# Side-chain changes in a nanobody against an Acinetobacter junii protein-tyrosine phosphatase family protein

Target: MGFVWLIRGLLAGCPCPGVVRETALDLKYLQDVGITDLVSLTEESFNPDLAAEFGITVSHFPIDDMSVPSLQDTYQFCLFIDQKISHRKSIALHCKAGLGRTGTMLAVYFLWKARLQKTALEAIEYIRSLNYLMIQSEQQIDFLYDFSIFLEKHIDSNVLVSKA

Starting nanobody, numbered sequentially: QVQLQESGGGLVQAGGSLRLSCAASGSSFKIYYAGWYRQAPGKQRELVAAISSSGFTAYANSVKGRFTISRDNAANTVYLQMNSLKPEDTAVYYCNVDMRPNRLALGNYWGQGTQVTVSS

Backbone model:
């Protein structure tokens, strides 16, 4: 299946629907576990009309395969996920296999939620405890360390008061 | 067991400079993260400066403009250049490094610490 909760009921990672099983079966599974929003990390978005048949809204955050987003776009991604959760949405992130890009962005949100209380290493270790194949490239590892330092710098210069 | 060796600490007058070094023992390792931390008596350990493998840096507000973190990947060494030192910079300075030995898991390593004492 490849589906894992980072935060049970709130944020998960999965493969692209249709990669593991027939697309309709994968979308039905997401619906049954309570996913309301699918965030498509692939270069091309998952079909939003097809997801809508299962009550799932698609949002697109494209990341090139084997690559990482900019630090600023990553910051906006975290605000976006926070906003969805504050409106009681349940989100699944997907890429192709649900491993590299998906694992990386789950680790991003783990670091974000930790408010500097967790290191990039601790985030990588935790994500890989959910699925040992997650976070697949040296560039993705480097990016998580860059993001952790970016958060240190931006928390000092940008007050994140009442962001929930 | 990987060991980090800090050096460059000592006694210096206010306004002076010191350069701390942190060298990883063994063969070639990739350093993904290096941070310098300090702990003064009776205080909590605090981050002073950090650098990623991409060269992205962050500094504590108390040291911005006076301290510079850098790295020499060929030497597996991380540096902290400390200029315009003040008595309040007196602390034990520790390096903390995330690196992956060949074929092994990414790990976190601490040095033993080096004393910096800034006299007025």
């Amino acid at each position: 299946m490849g589906f894992v909760w980072l935060i049970r009921g709130l944020l998960a990672g999965c493969p692209c629907p249709g990669v593991v099983r027939e697309t309709a079966l994968d979308l039905k599974y997401l619906q049954d576990v309570g996913i309301t929003d699918l965030v498509s990390l692939t270069e091309e978005s998952f079909n939003p009309d097809l997801a809508a048949e299962f009550g799932i809204t698609v949002s697109h955050f494209p990341i090139d395969d084997m690559s990482v987003p900019s630090l600023q776009d990553t910051y906006q991604f975290c605000l976006f996920i926070d906003q969805k959760i504050s409106h009681r949405k349940s989100i699944a992130l997907h890429c192709k296999a649900g491993l590299g890009r998906t694992g990386t962005m789950l680790a991003v949100y783990f670091l974000w939620k930790a408010r500097l209380q967790k290191t990039a290493l601790e985030a990588i270790e935790y994500i890989r405890s959910l699925n040992y194949l997650m976070i697949q490239s040296e560039q993705q590892i480097d990016f998580l360390y860059d993001f952790s330092i970016f958060l240190e710098k931006h928390i000092d210069s940008n007050v994140l008061v009442s962001k929930a | 067991q990987v060991q980090l060796q800090e050096s460059g600490g000592g006694l210096v007058q206010a306004g002076g400079s010191l350069r701390l070094s942190c060298a990883a023992s063994g063969s070639s390792f990739k350093i993904y993260y290096a941070g310098w931390y300090r702990q003064a008596p009776g205080k909590q350990r605090e981050l002073v400066a950090a650098i990623s493998s991409s060269g992205f840096t962050a500094y504590a507000n108390s040291v911005k403009g006076r301290f510079t973190i850098s790295r020499d990947n060929a030497a597996n060494t991380v540096y902290l250049q400390m200029n315009s030192l003040k008595p309040e910079d007196t602390a034990v300075y520790y390096c903390n490094v995330d690196m992956r030995p060949n074929r092994l898991a990414l790990g976190n390593y601490w040095g033993q610490g080096t004393q910096v004492t800034v006299s007025s």

All structures and binding outcomes below were predicted by computer, not measured.

## Variant 1: S53D+D98R

In the starting nanobody, the first reference, S53 hydrogen-bonded to target D142, while D98 touched target L121 and hydrogen-bonded to Y145. With S53D+D98R, the nanobody was predicted to bind far worse and could not be placed reliably. Repulsion from target D142 or arginine's bulk may have been responsible.

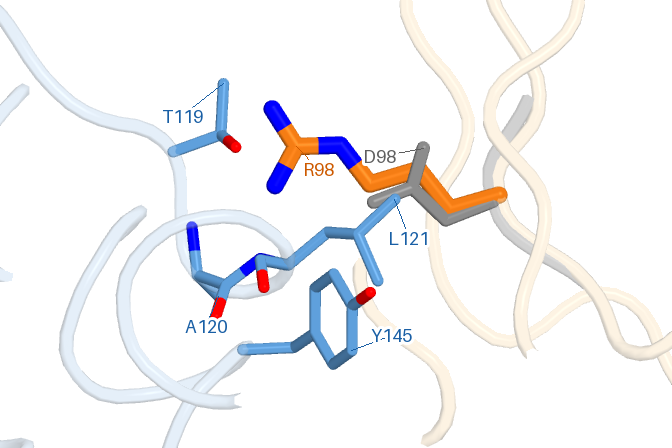
D98R overlaid on the reference pose near target L121 and Y145, with the old side chain gray, the new one orange and target residues blue. These views use one predicted model apiece and draw its polar contacts as dashes; the text follows the consensus of the predictions, so the two can differ.

## Variant 2: S52T

Binder S52 lay against target D146 and hydrogen-bonded to it. Per the model, S52T probably left recognition intact. Threonine kept the bond and also reached target Y145 and I149, to no evident benefit. The reference stood.

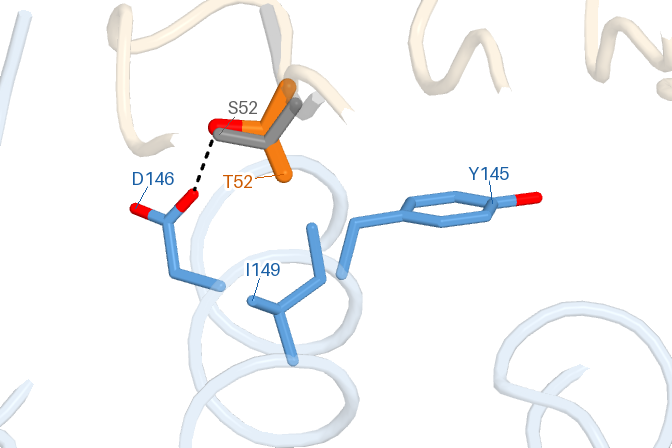
S52T beside target Y145, D146 and I149.

## Variant 3: K30R+R100A

Binder K30 formed salt bridges with target E138 and D142, and R100 with E138. The combined change hurt predicted binding. R30 kept lysine's bridges, but A100 made no lasting contact and binder Y32 lost its hydrogen bond to E138. Weaker engagement of that glutamate may have mattered, though neither change was tested alone.

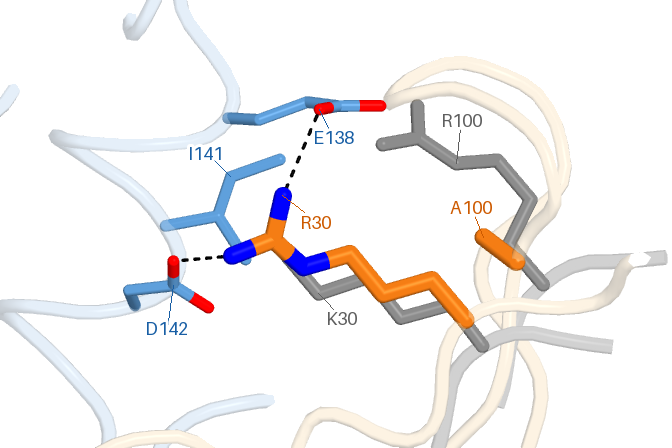
K30R+R100A near target E138 and D142.

## Variant 4: Y33M+S52G

Binder Y33 rested on target Y145 and I149, and S52 hydrogen-bonded to D146. According to the structural model, Y33M+S52G decreased binding. Methionine retained tyrosine's partners, whereas glycine only grazed target D146 and I149. A more flexible side chain or a looser CDR2 loop could explain the decline.

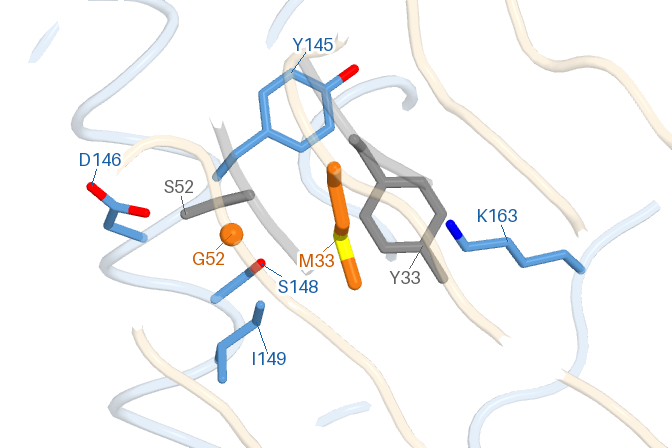
Y33M+S52G near target Y145, D146 and I149.

## Variant 5: K30E

Binder K30 paired with the target's acidic E138 and D142. When it became glutamate, the nanobody was expected to bind far worse. E30 sat close to those same carboxylates, so attraction had presumably turned into repulsion.

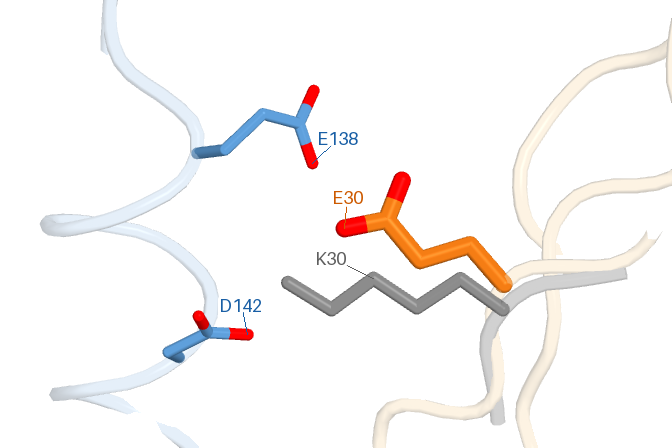
K30E beside target E138 and D142.

## Variant 6: A50L+S52F

Binder A50 touched target I149, and S52 sat against D146. Per the model, A50L+S52F probably impaired recognition severely. No dependable pose emerged. Both replacements were bulkier, and either may have held the surfaces apart.

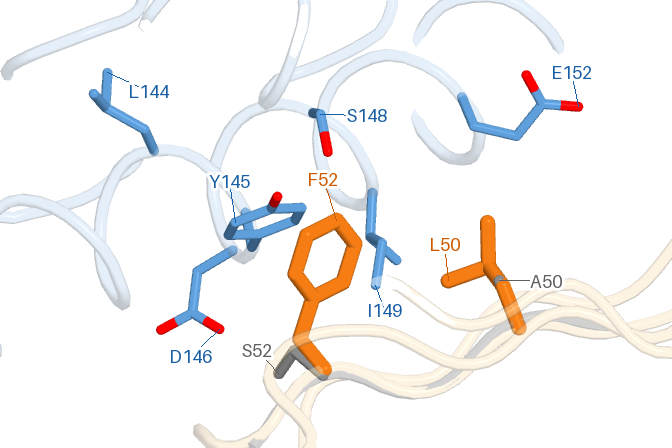
A50L+S52F overlaid on the reference pose near target Y145, D146 and I149.

## Variant 7: K30G+Y32N

Beside the salt bridges of K30, binder Y32 hydrogen-bonded to target E138 and lay against I141 and Y145. The K30G+Y32N change greatly hurt predicted binding. The nanobody shifted, G30 had no steady partner, and N32 touched target Y145 and bonded to D142. That bond apparently could not replace the lost charge and aromatic surface.

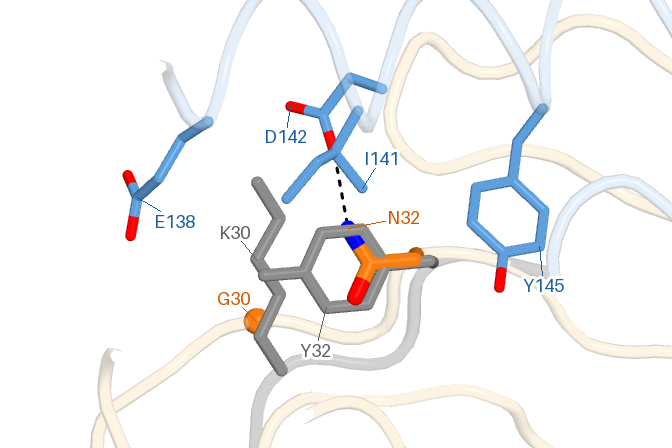
K30G+Y32N near target E138, I141, D142 and Y145.

## Variant 8: S53Y

Binder S53 offered a hydrogen bond to target D142. According to the structural model, S53Y increased binding, and this variant became the reference. Tyrosine lay against D142 without that bond, suggesting that covering more surface was worth more here than serine's small polar contact.

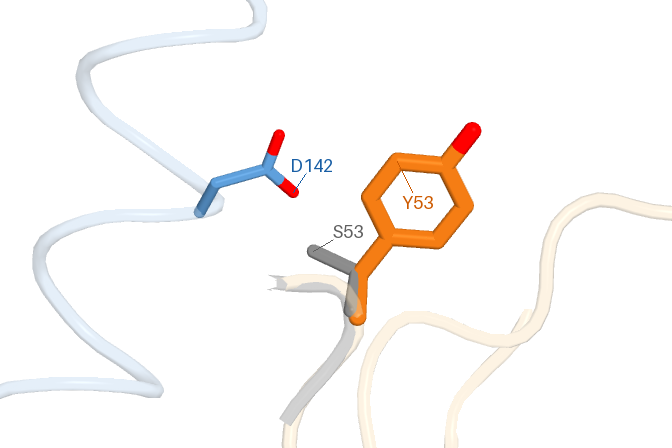
S53Y beside target D142.

## Variant 9: S54Y

Binder S54 hydrogen-bonded to target D146. With S54Y added to the new reference, the nanobody was predicted to bind worse. Y54 leaned on target D142 and bonded to it instead. Serine's short reach probably suited D146, while D142 was already attended by binder K30 and Y53.

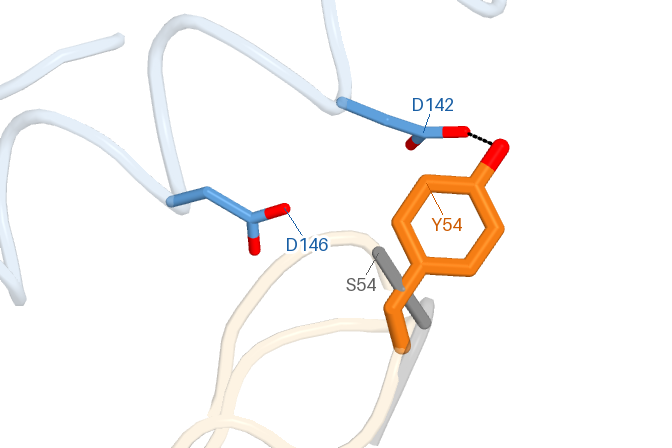
S54Y near target D142 and D146.

## Variant 10: K30L+F56S

Binder K30 bridged target E138 and D142, and F56 nestled against L71 and I149. Per the model, K30L+F56S probably impaired recognition severely. L30 merely brushed target E138, and S56 kept only I149. The missing charge and the reduced hydrophobic contact could each have contributed.

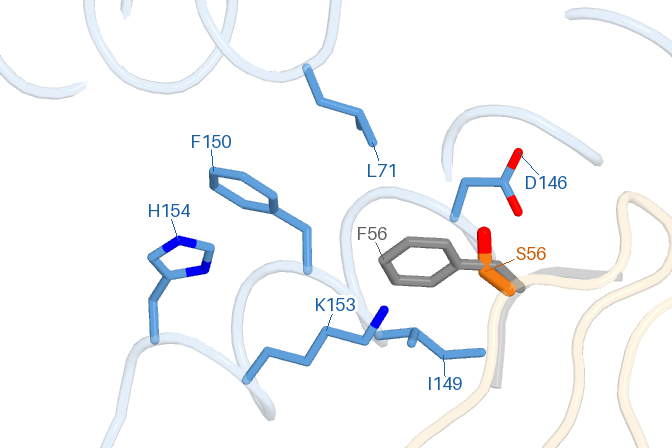
F56S near target L71, I149 and F150.

## Variant 11: Y32G+S54V

Binder Y32 spanned target E138, I141 and Y145, while S54 bonded to D146. The Y32G+S54V change hurt predicted binding badly, leaving no trustworthy pose. Glycine removed the ring and valine had no hydroxyl, so either site may have lost its grip.

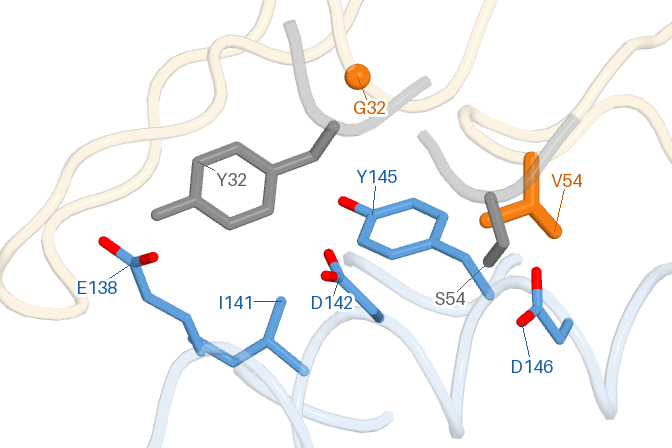
Y32G+S54V near target E138, I141, Y145 and D146.

## Variant 12: S52A+G107R

Binder S52 hydrogen-bonded to target D146, and G107 scarcely reached L121. According to the structural model, S52A+G107R left binding essentially unaffected, and neither change was kept. A52 skimmed target D146 and I149, and R107 remained peripheral. Serine's hydroxyl thus appeared dispensable, at least in this combination.

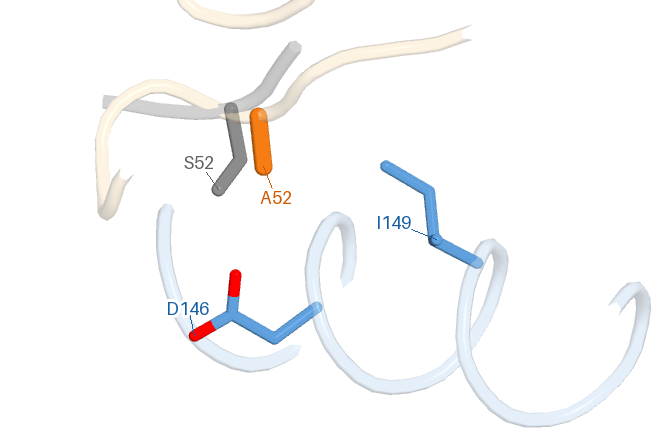
S52A beside target D146 and I149.

## Variant 13: Y53R+F56L

Binder Y53 covered target D142, and F56 touched L71 and I149. With Y53R+F56L, the nanobody was expected to bind about equally well, so the reference stayed. R53 gained a salt bridge to target D142 as binder K30 lost its own, perhaps an even trade. L56 kept target I149 and exchanged L71 for D146.

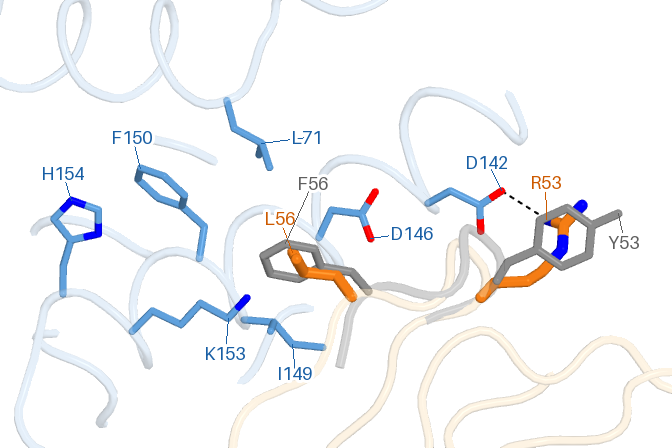
Y53R+F56L near target L71, D142, D146 and I149.

## Variant 14: S52R+D98V

Binder S52 and D98 hydrogen-bonded to target D146 and Y145, respectively. Per the model, S52R+D98V probably impaired recognition severely. R52 reached target E152 and V161, while V98 touched only L121. The nanobody shifted, and its K30 and Y32 let go of target E138. Arginine's length or the lost bond to Y145 may have unseated it.

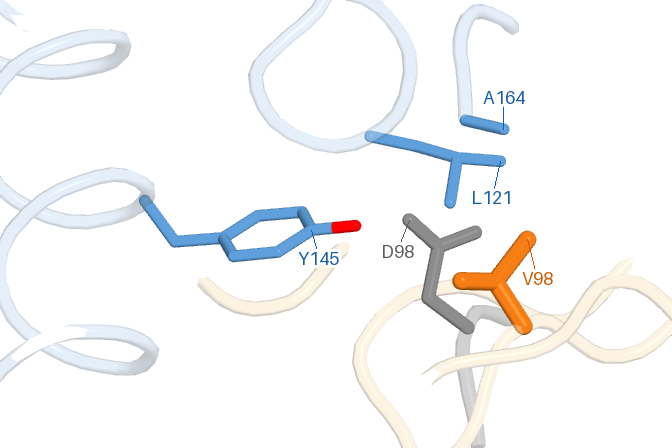
D98V beside target L121 and Y145.

## Variant 15: R100S

Binder R100 formed a salt bridge with target E138 but also lay near the positive R128. The R100S change was predicted to be roughly neutral and was not retained. Serine found no steady partner, the pose moved, and binder Y32 lost its bond to E138. Relief of repulsion may have offset these losses. Similar losses had accompanied K30R+R100A, so they did not by themselves explain that decline.

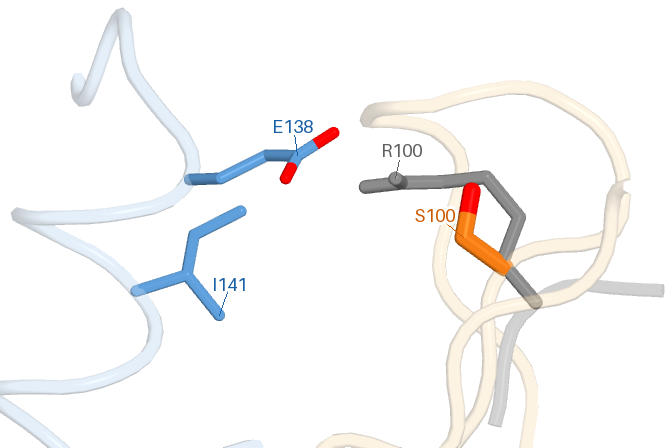
R100S near target E138 and I141.

## Variant 16: Y33F

Binder Y33 lay against target Y145 and I149. According to the structural model, Y33F left binding about the same, and tyrosine stayed. Phenylalanine preserved those contacts, implying that the hydroxyl added little.

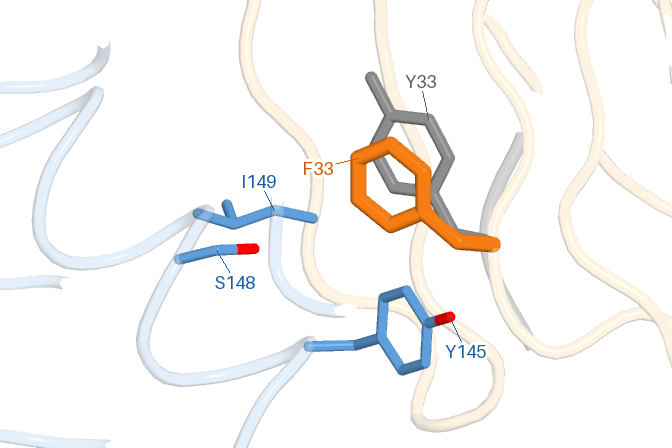
Y33F beside target Y145 and I149.

## Variant 17: Y32D

Binder Y32 bonded to target E138 and covered I141 and Y145. With aspartate there, the nanobody was predicted to bind far worse. D32 still touched target Y145 but sat near the like-charged D142, and in the shifted pose binder K30 and R100 lost their bridges to E138. Loss of the ring, shared by every replacement at this position, was probably compounded by repulsion.

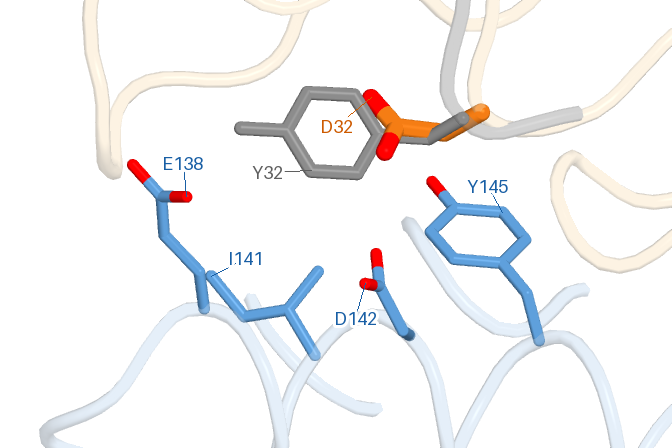
Y32D near target E138, I141, D142 and Y145.

## Variant 18: Y33R+L106I

Binder Y33 touched target Y145 and I149, and L106 touched L121. Per the model, Y33R+L106I probably enhanced recognition, and this variant became the reference. R33 stayed against target Y145 and formed a salt bridge with E152, while I106 reached I141 as well as L121. Binder R100 also no longer lay close to target R128. Better charge pairing and hydrophobic fit were both plausible causes, and neither change was isolated.

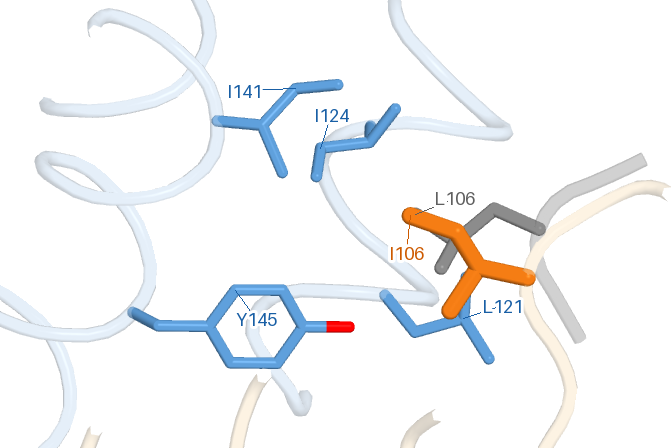
L106I near target L121 and I141.

## What the predictions favored

The best design carried Y33R+S53Y+L106I and was predicted to bind better than the start, with a confidently modelled interface.

Final nanobody: QVQLQESGGGLVQAGGSLRLSCAASGSSFKIYRAGWYRQAPGKQRELVAAISYSGFTAYANSVKGRFTISRDNAANTVYLQMNSLKPEDTAVYYCNVDMRPNRLAIGNYWGQGTQVTVSS

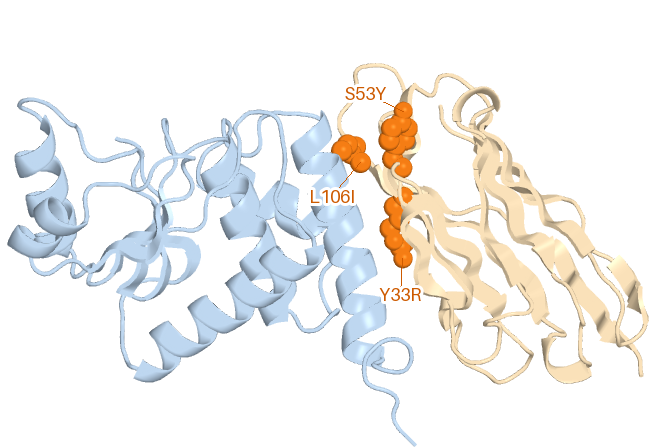
The final complex, with the target pale blue, the nanobody pale orange and side chains that differ from the start as orange spheres.

On this acidic, helical face, the predictions favored positive charges at selected sites and close packing between them. In CDR1, that meant K30 facing target E138 and D142, and the ring of Y32 spanning E138, I141 and Y145. Binder position 33 accepted tyrosine or phenylalanine, while arginine, introduced with I106, reached target E152.

In CDR2, the favored pattern was small residues at 50 and 52, tyrosine at 53 over target D142, serine at 54 bonding to D146, and a hydrophobic residue at 56 against I149. In CDR3, the best design retained D98 bonded to target Y145 and placed I106 against L121 and I141, whereas R100 appeared replaceable.

The predictions argued against acidic side chains at binder positions 30 and 32 and against tyrosine at 54. Less certainly, because the changes came in pairs, they also disfavored an uncharged residue at 30, aspartate at 53, bulk at 50 or 52, serine at 56 and replacement of D98.